The nanobody in this study covered a largely hydrophobic surface on a DUF2007 domain-containing protein from a Bacteroidales bacterium. The site combined two helices, the edge of a strand and a neighbouring loop, with acidic side chains among the aromatic and aliphatic ones. All structures were predicted, and every effect on binding was judged by computation, with nothing measured.

Target: MKEEHKSETTLVFTGLKWEAEIIKGLLESNDIRCIVENSSLSVFSPYIDSQGAKIFVLNENAELAKNLIENKEE

Starting nanobody: QVQLVESGGGLVQAGGSLRLSCAASGYTSRFIIVGWYRQAPGKERELVAGILISAGITYYADSVKGRFTISRDNAKNTVYLQMNSLKPEDTAVYYCAARGVIYDDPPYWGQGTQVTVSS

Predicted complex (target, then binder):
Amino acid sequence: MKEEHKSETTLVFTGLKWEAEIIKGLLESNDIRCIVENSSLSVFSPYIDSQGAKIFVLNENAELAKNLIENKEE
Amino acid sequence: QVQLVESGGGLVQAGGSLRLSCAASGYTSRFIIVGWYRQAPGKERELVAGILISAGITYYADSVKGRFTISRDNAKNTVYLQMNSLKPEDTAVYYCAARGVIYDDPPYWGQGTQVTVSS
Repeated sequence: MKEEHKSETTLVFTGLKWEAEIIKGLLESNDIRCIVENSSLSVFSPYIDSQGAKIFVLNENAELAKNLIENKEE
Repeated sequence: QVQLVESGGGLVQAGGSLRLSCAASGYTSRFIIVGWYRQAPGKERELVAGILISAGITYYADSVKGRFTISRDNAKNTVYLQMNSLKPEDTAVYYCAARGVIYDDPPYWGQGTQVTVSS
């Protein structure tokens, strides 16, 4: 995949790797395809490992993904 | 202004149980993930367990699987860590941390609660 998929995706989550694993599981269980990119997260220093991940979804799934993560109806 | 307050720590014999609470106040509707971490003297702070507030999905460090259970009570803005079959190696200060979706905000940390497990 080339730069084209970057212009068609939306960032919906950034966090630690363990956090991204549970978010990815949530989204995939709802049939939302995820693109996960590893990332250094210096903002979590000094207390914990700053290795993290970003989760992107296709633009058409972005609103649903954000709602699932936040669960605005709680 | 967001505050996290841990409670429930103490001294317990090996094999015993403790239940930790992390009560949140302020702008808590912005939190999506809460994690329990621990730090023993001279060691780095390490993840123990985490929970996705919306769906209740949990994550556990291998060292605590089967012994610890994280849960939430969204009506009380409180997350719990039930610690069973405690070992001296579980001795540490336990911290809760909460964060929202926005990447550039650091997590909010509580002040910590001491757990000491005697043999």

Numbering runs sequentially along each chain rather than by an antibody scheme. At the start, the binder's CDR1 and CDR2 covered target Phe13, Trp18, Ile22, Ile23 and Leu26. CDR3 reached target Thr14, Glu19 and Phe44, and the framework met target Trp18, Tyr47 and Ile48. Each mutant was made from, and compared with, the working design, the best so far.

## Mutant 1: R99L/V101D

In CDR3, Arg99 formed a salt bridge with target Glu19, hydrogen-bonded to the Thr14 backbone and lay against Phe44, while Val101 touched target Glu70. Predicted affinity fell. Leu99 met only target Phe13, Asp101 found no stable partner, and the framework lost target Ile48. Leucine cannot donate a side-chain hydrogen bond, and aspartate may have been repelled by Glu70.

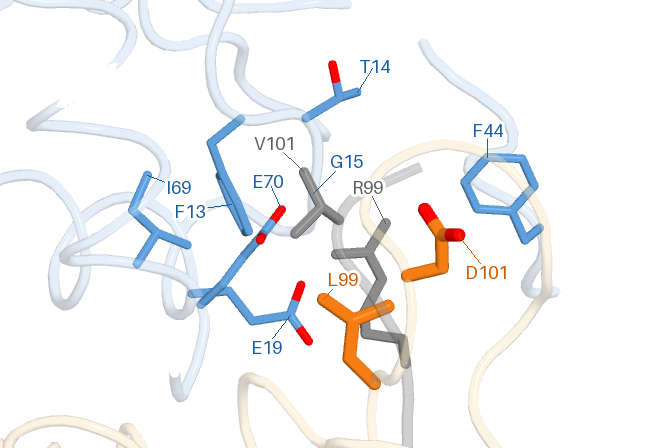
R99L/V101D near target Phe13, Thr14, Glu19 and Glu70, with old side chains gray, new ones orange and target residues blue. Here and below, any dashes link polar atoms that lie close in one sampled model; a bond that most other predictions lack is treated as absent in the text.

## Mutant 2: G35I/S54A/T58K/V101T

Gly35 and Thr58 only grazed target Trp18 and Ile22, respectively. Ser54 hydrogen-bonded to the backbone of target Leu68 and Ile69, and Val101 touched Glu70. The model rated this mutant much less likely to bind. Ala54 lacked the hydroxyl for those bonds, and Lys58 and Thr101 made no lasting contact. Ile35 pressed on target Trp18, perhaps crowding it, since binder Tyr37 lost its hydrogen bond there.

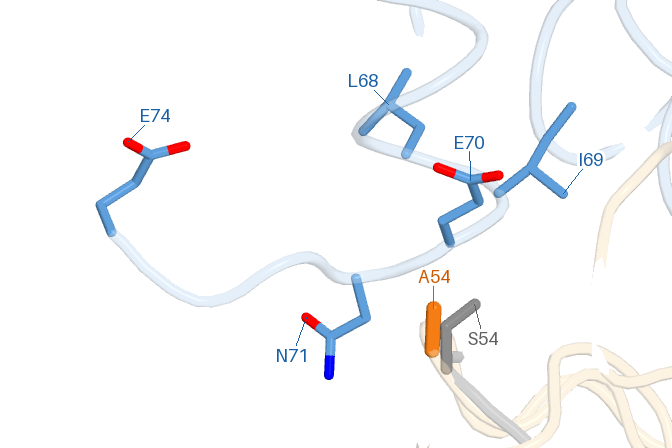
S54A beside target Leu68, Ile69 and Asn71.

## Mutant 3: L52W/S54E/Y59W/R99H

In CDR2, Leu52 rested on target Ile23 and Leu26, Tyr59 on Trp18 and Ile22, and Ser54 bonded to the backbone. Arg99 paired with target Glu19. The combination was computed to be strongly unfavorable. No reliable pose emerged, so the new contacts could not be read, though the tryptophans may have been too bulky against the helix.

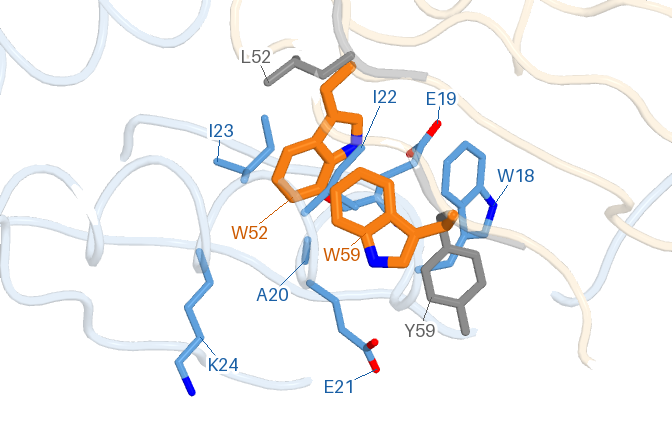
L52W and Y59W laid onto the earlier design's pose, near target Trp18, Ile22 and Ile23.

## Mutant 4: I32E/L52F

Ile32 in CDR1 contacted target Phe13 and Glu70, and Leu52 contacted target Ile23 and Leu26. The pair lowered predicted affinity. Glu32 disengaged, plausibly because a carboxylate suits neither an aromatic face nor another acid. Phe52 lay on target Glu19, Ile22 and Ile23 but left Leu26, and binder Ile33 lost Ile23.

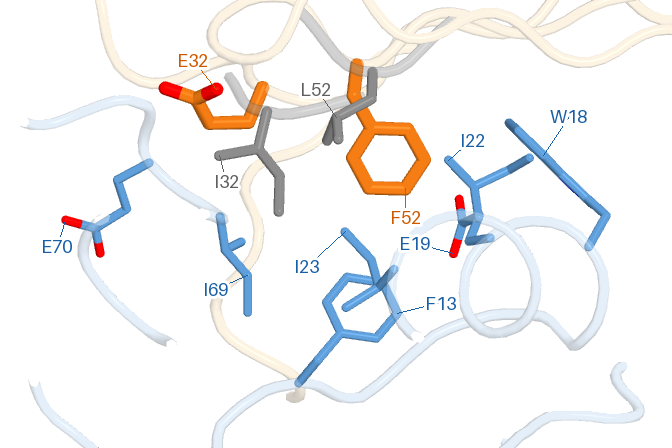
L52F and I32E with target Phe13, Ile22, Ile23 and Glu70.

## Mutant 5: I51F/L52S

Ile51 brushed target Trp18 and Ile22, next to Leu52 on the Ile23/Leu26 patch. By the model, binding became far less likely. The nanobody could not be placed with confidence. A small, polar serine would probably leave that hydrophobic patch uncovered, although Phe51 may also have disturbed the loop.

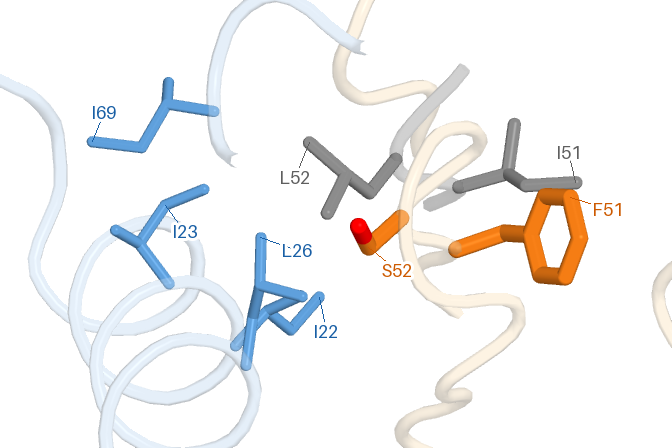
L52S and I51F near target Ile22, Ile23 and Leu26.

## Mutant 6: I32L/S54R/R99N/V101G

Ile32 and Val101 both touched target Glu70, with Ile32 also on Phe13. Ser54 bonded to target Leu68 and Ile69, and Arg99 to Thr14 and Glu19. Predicted affinity dropped sharply. Leu32 kept its partners and added target Ile69, and Asn99 still hydrogen-bonded to Thr14 and Glu19, though without the salt bridge. Arg54 lost the backbone bonds and Gly101 left Glu70, so several losses may have accumulated.

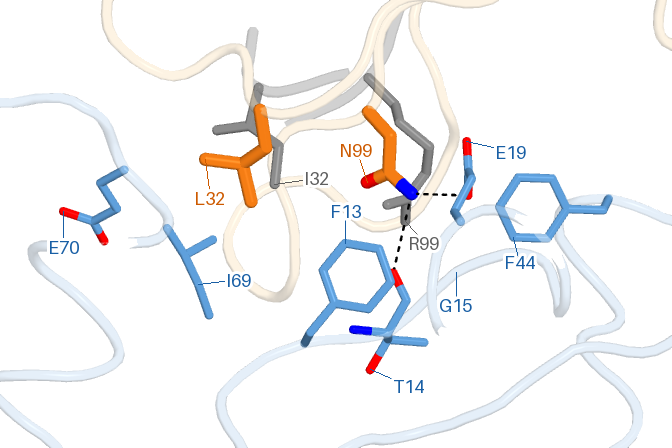
R99N and I32L with target Phe13, Thr14, Glu19 and Glu70.

## Mutant 7: I33K/I57L

Ile33 sat centrally among target Phe13, Trp18, Glu19 and Ile23, while Ile57 covered target Ile22 and Leu26. The computed effect was severely unfavorable. No dependable complex was found. Lys33 is the likelier cause, because it would put a charge in a mostly nonpolar hollow, whereas I57L preserved the side chain's size and character.

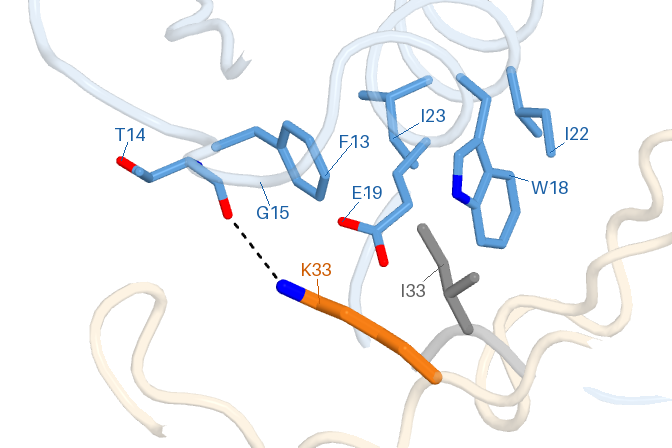
I33K among target Phe13, Trp18, Glu19 and Ile23.

## Mutant 8: I33W/R99W

Both original residues touched target Glu19, Ile33 from the hollow between Phe13 and Trp18, and Arg99 through its salt bridge. This mutant was far less likely to bind, by the model. Its placement was uncertain. Indole rings may simply not fit here, since being hydrophobic does not make up for having the wrong shape.

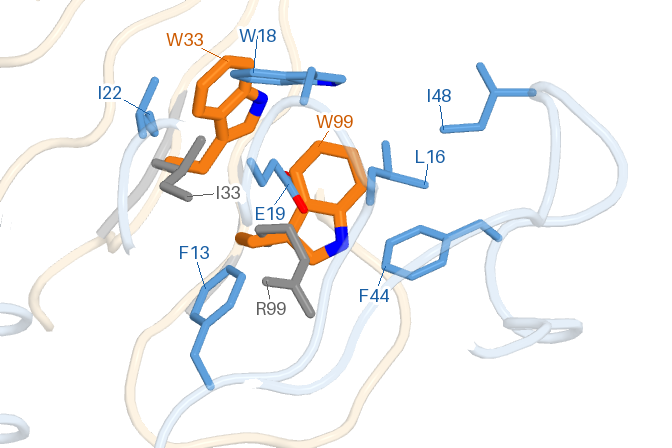
I33W and R99W laid onto the earlier design's pose, near target Phe13, Trp18, Glu19 and Phe44.

## Mutant 9: V34N/G35Y/I57L/Y103L

Val34 and Gly35 lay at the margin of target Trp18, Ile57 covered Ile22 and Leu26, and Tyr103 rested on Thr14. A steep fall in predicted affinity followed. Both leucines kept their predecessors' partners, and Asn34 had none. Tyr35 reached target Trp18 and hydrogen-bonded to Glu19, but the pose shifted and binder Ile33, Tyr37 and Leu52 each lost contacts. Bulk in place of glycine probably displaced the nanobody.

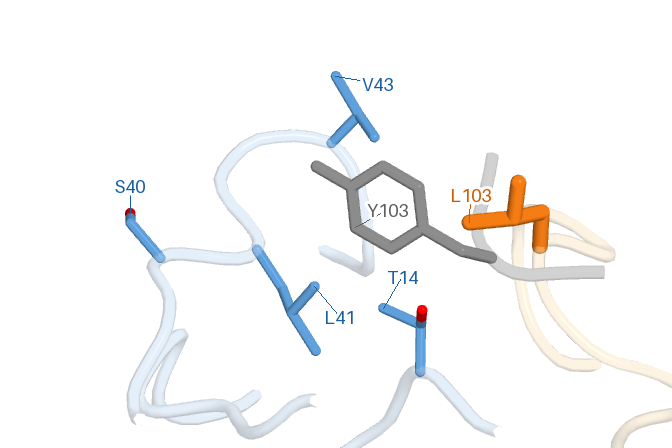
Y103L near target Thr14, Ser40, Leu41 and Val43.

## Mutant 10: L52V/S54W/Y59F/R99W

Leu52 and Tyr59 covered the target helix carrying Ile22 and Ile23, while Ser54 and Arg99 hydrogen-bonded to the target's backbone. These mutations were computed to be highly unfavorable. The model settled on no clear pose. Replacing both hydrogen-bonding residues with tryptophan is a plausible cause, but the milder changes could not be judged separately.

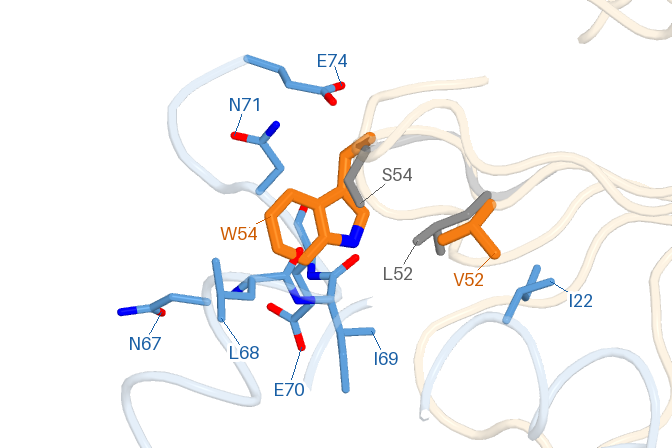
S54W and L52V laid onto the earlier design's pose, near target Ile22, Leu68, Ile69 and Asn71.

## Mutant 11: I33F/I51D

Ile33 filled the hollow by target Phe13 and Trp18, while Ile51 made only glancing contact with Trp18 and Ile22. Predicted affinity fell a long way. Again there was no trustworthy pose. Phenylalanine may have overfilled the hollow, and aspartate at 51, a position that usually faces the nanobody's core, may have unsettled CDR2.

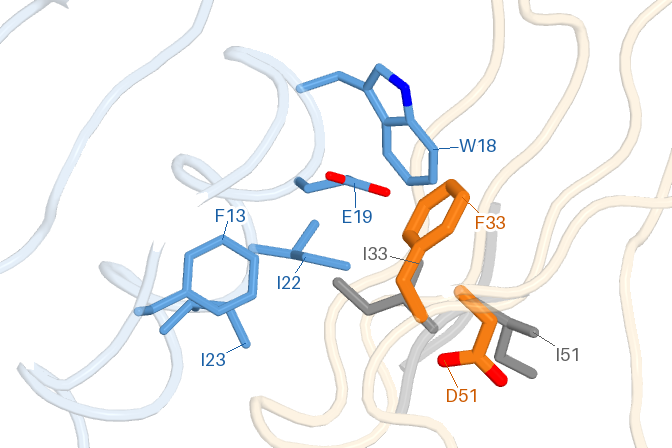
I33F and I51D laid onto the earlier design's pose, near target Phe13, Trp18 and Ile22.

## Mutant 12: R99K/Y103L

Arg99 engaged target Thr14, Glu19 and Phe44, and Tyr103 lay on Thr14. Predicted affinity rose, and this mutant became the working design. Lys99 kept the bond to the Thr14 backbone and lay along target Phe13, while Leu103 reached target Leu11 and Phe13. Better hydrophobic coverage of the strand may explain the gain, though neither mutation was tested alone. The salt bridge to Glu19 was gone, so it was evidently dispensable here.

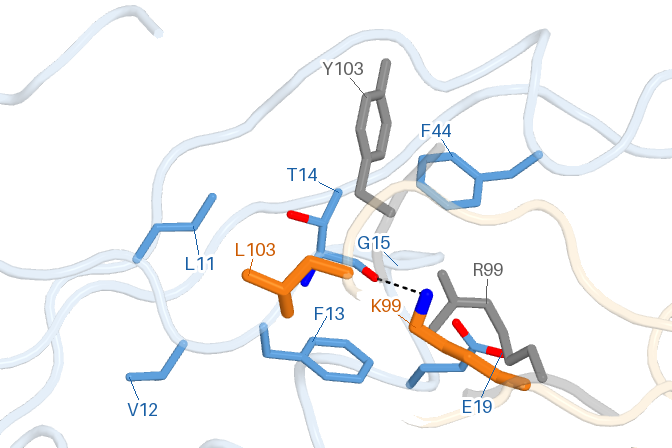
R99K/Y103L with target Leu11, Phe13, Thr14 and Glu19.

## Mutant 13: I33F/L52I/Y59M/L103I

Ile33 occupied the central hollow, Leu52 now spanned target Ile22, Ile23 and Leu26, Tyr59 covered Trp18 and Ile22, and Leu103 covered Leu11 and Phe13. The model made binding much less likely. It could not position the nanobody reliably, although every replacement was hydrophobic. I33F, shared with mutant 11, is a suspect but was never isolated.

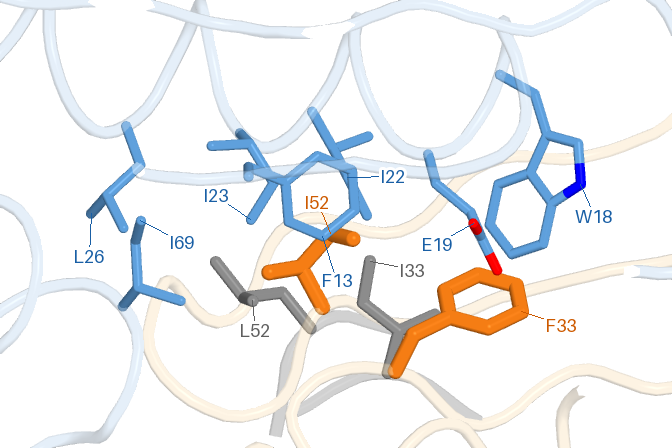
I33F and L52I laid onto the earlier design's pose, near target Phe13, Trp18, Ile23 and Leu26.

## Mutant 14: I53L/I57L/I102R/P107Y

Ile53 and Ile102 had no regular target partner, Ile57 covered target Ile22 and Leu26, and Pro107 by now only skimmed Phe44. The set was computed to be favorable and was carried into the working design. Tyr107 lay against target Leu16, Glu19 and Phe44, hydrogen-bonding to Glu19 and the Leu16 backbone. Leu53 and the backbone of binder Phe31 reached target Lys72, and binder Ile32 regained Phe13 and Glu70. Leu57 kept the same partners, and Arg102 had none. Tyrosine's ring and hydroxyl offer the clearest explanation, though the credit cannot be divided.

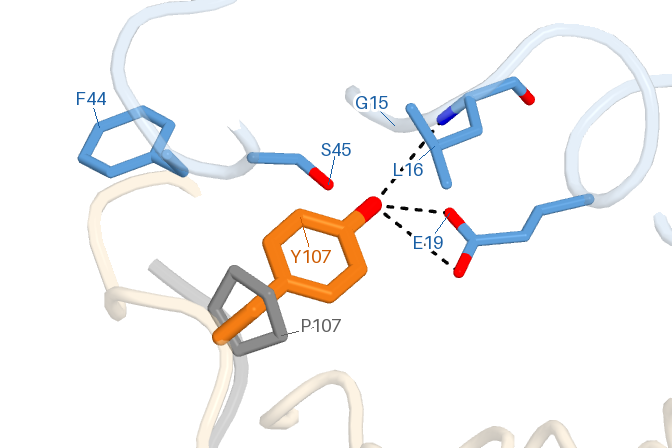
P107Y with target Leu16, Glu19 and Phe44.

## Mutant 15: L53E/D104I/P106I/Y107H

Leu53 touched target Lys72, Asp104 grazed Phe44, Pro106 had no steady partner, and Tyr107 bridged target Leu16, Glu19 and Phe44. By the model, this mutant was less likely to bind. His107 kept Leu16 and Glu19 but bonded to the backbone of Phe44 instead of Leu16. Ile106 met Phe44, and Ile104 stayed marginal. Glu53 did not pair with Lys72, and binder Phe31, Ile32 and Leu52 lost contacts, which may have outweighed the gains in CDR3.

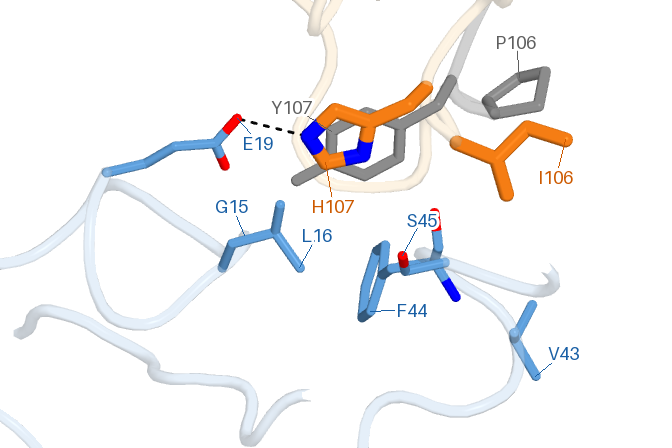
Y107H and P106I near target Leu16, Glu19 and Phe44.

## Mutant 16: V34I/A55E

Val34 and Ala55 made only faint contact with target Trp18 and Leu26, respectively. Predicted affinity declined. Ile34 had no stable partner, and Glu55 lay against Leu26. Binder Leu52 lost target Ile23, and Ser54 lost its backbone bonds, suggesting that a larger, charged neighbour had nudged CDR2 out of place.

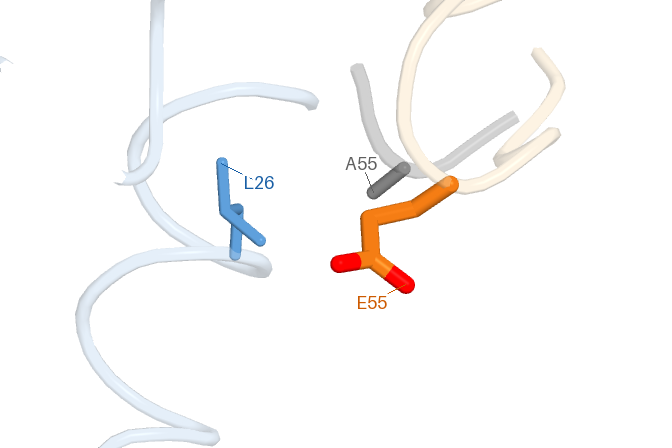
A55E beside target Leu26.

## The final design and the target's preferences

The best design overall was mutant 14, which differed from the start by I53L/I57L/R99K/I102R/Y103L/P107Y. It was predicted to bind better than the starting nanobody, with moderate confidence in the interface.

Final nanobody: QVQLVESGGGLVQAGGSLRLSCAASGYTSRFIIVGWYRQAPGKERELVAGILLSAGLTYYADSVKGRFTISRDNAKNTVYLQMNSLKPEDTAVYYCAAKGVRLDDPYYWGQGTQVTVSS

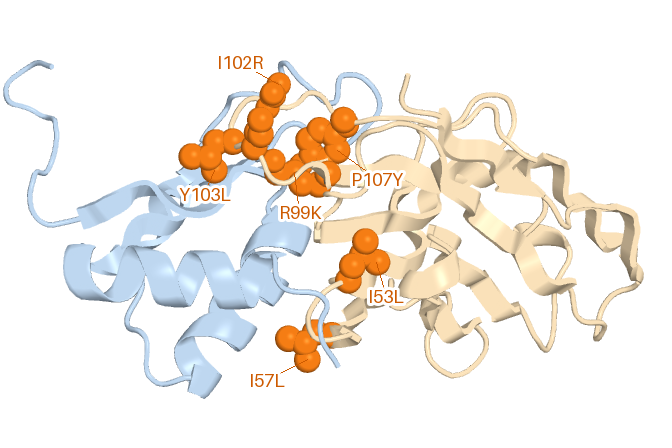
The final complex, with the target pale blue, the binder pale orange and side chains that differ from the start as orange spheres.

The predictions favored a close-fitting hydrophobic centre: binder Ile32 and Ile33 on target Phe13, Leu52 and Leu57 over target Ile22 and Leu26, and Tyr37, Leu47 and Tyr59 around target Trp18. At the rim, they favored a small hydroxyl at binder position 54 for the Leu68/Ile69 backbone, and valine at 101 beside target Glu70. In CDR3, the preferred combination was Lys99 bonding to the target's Thr14 backbone, Leu103 covering Leu11 and Phe13, and Tyr107 supplying both ring and hydroxyl near Leu16, Glu19 and Phe44.

The predictions disfavored mutants with charge or aromatic bulk at binder position 33, large side chains at 35, any tested replacement of Leu52 or Ser54, or acids at 32, 53, 55 or 101. Because mutations always came in groups, these preferences are inferences. New contacts tended to accompany higher predicted affinity when the central packing and backbone hydrogen bonds stayed in place.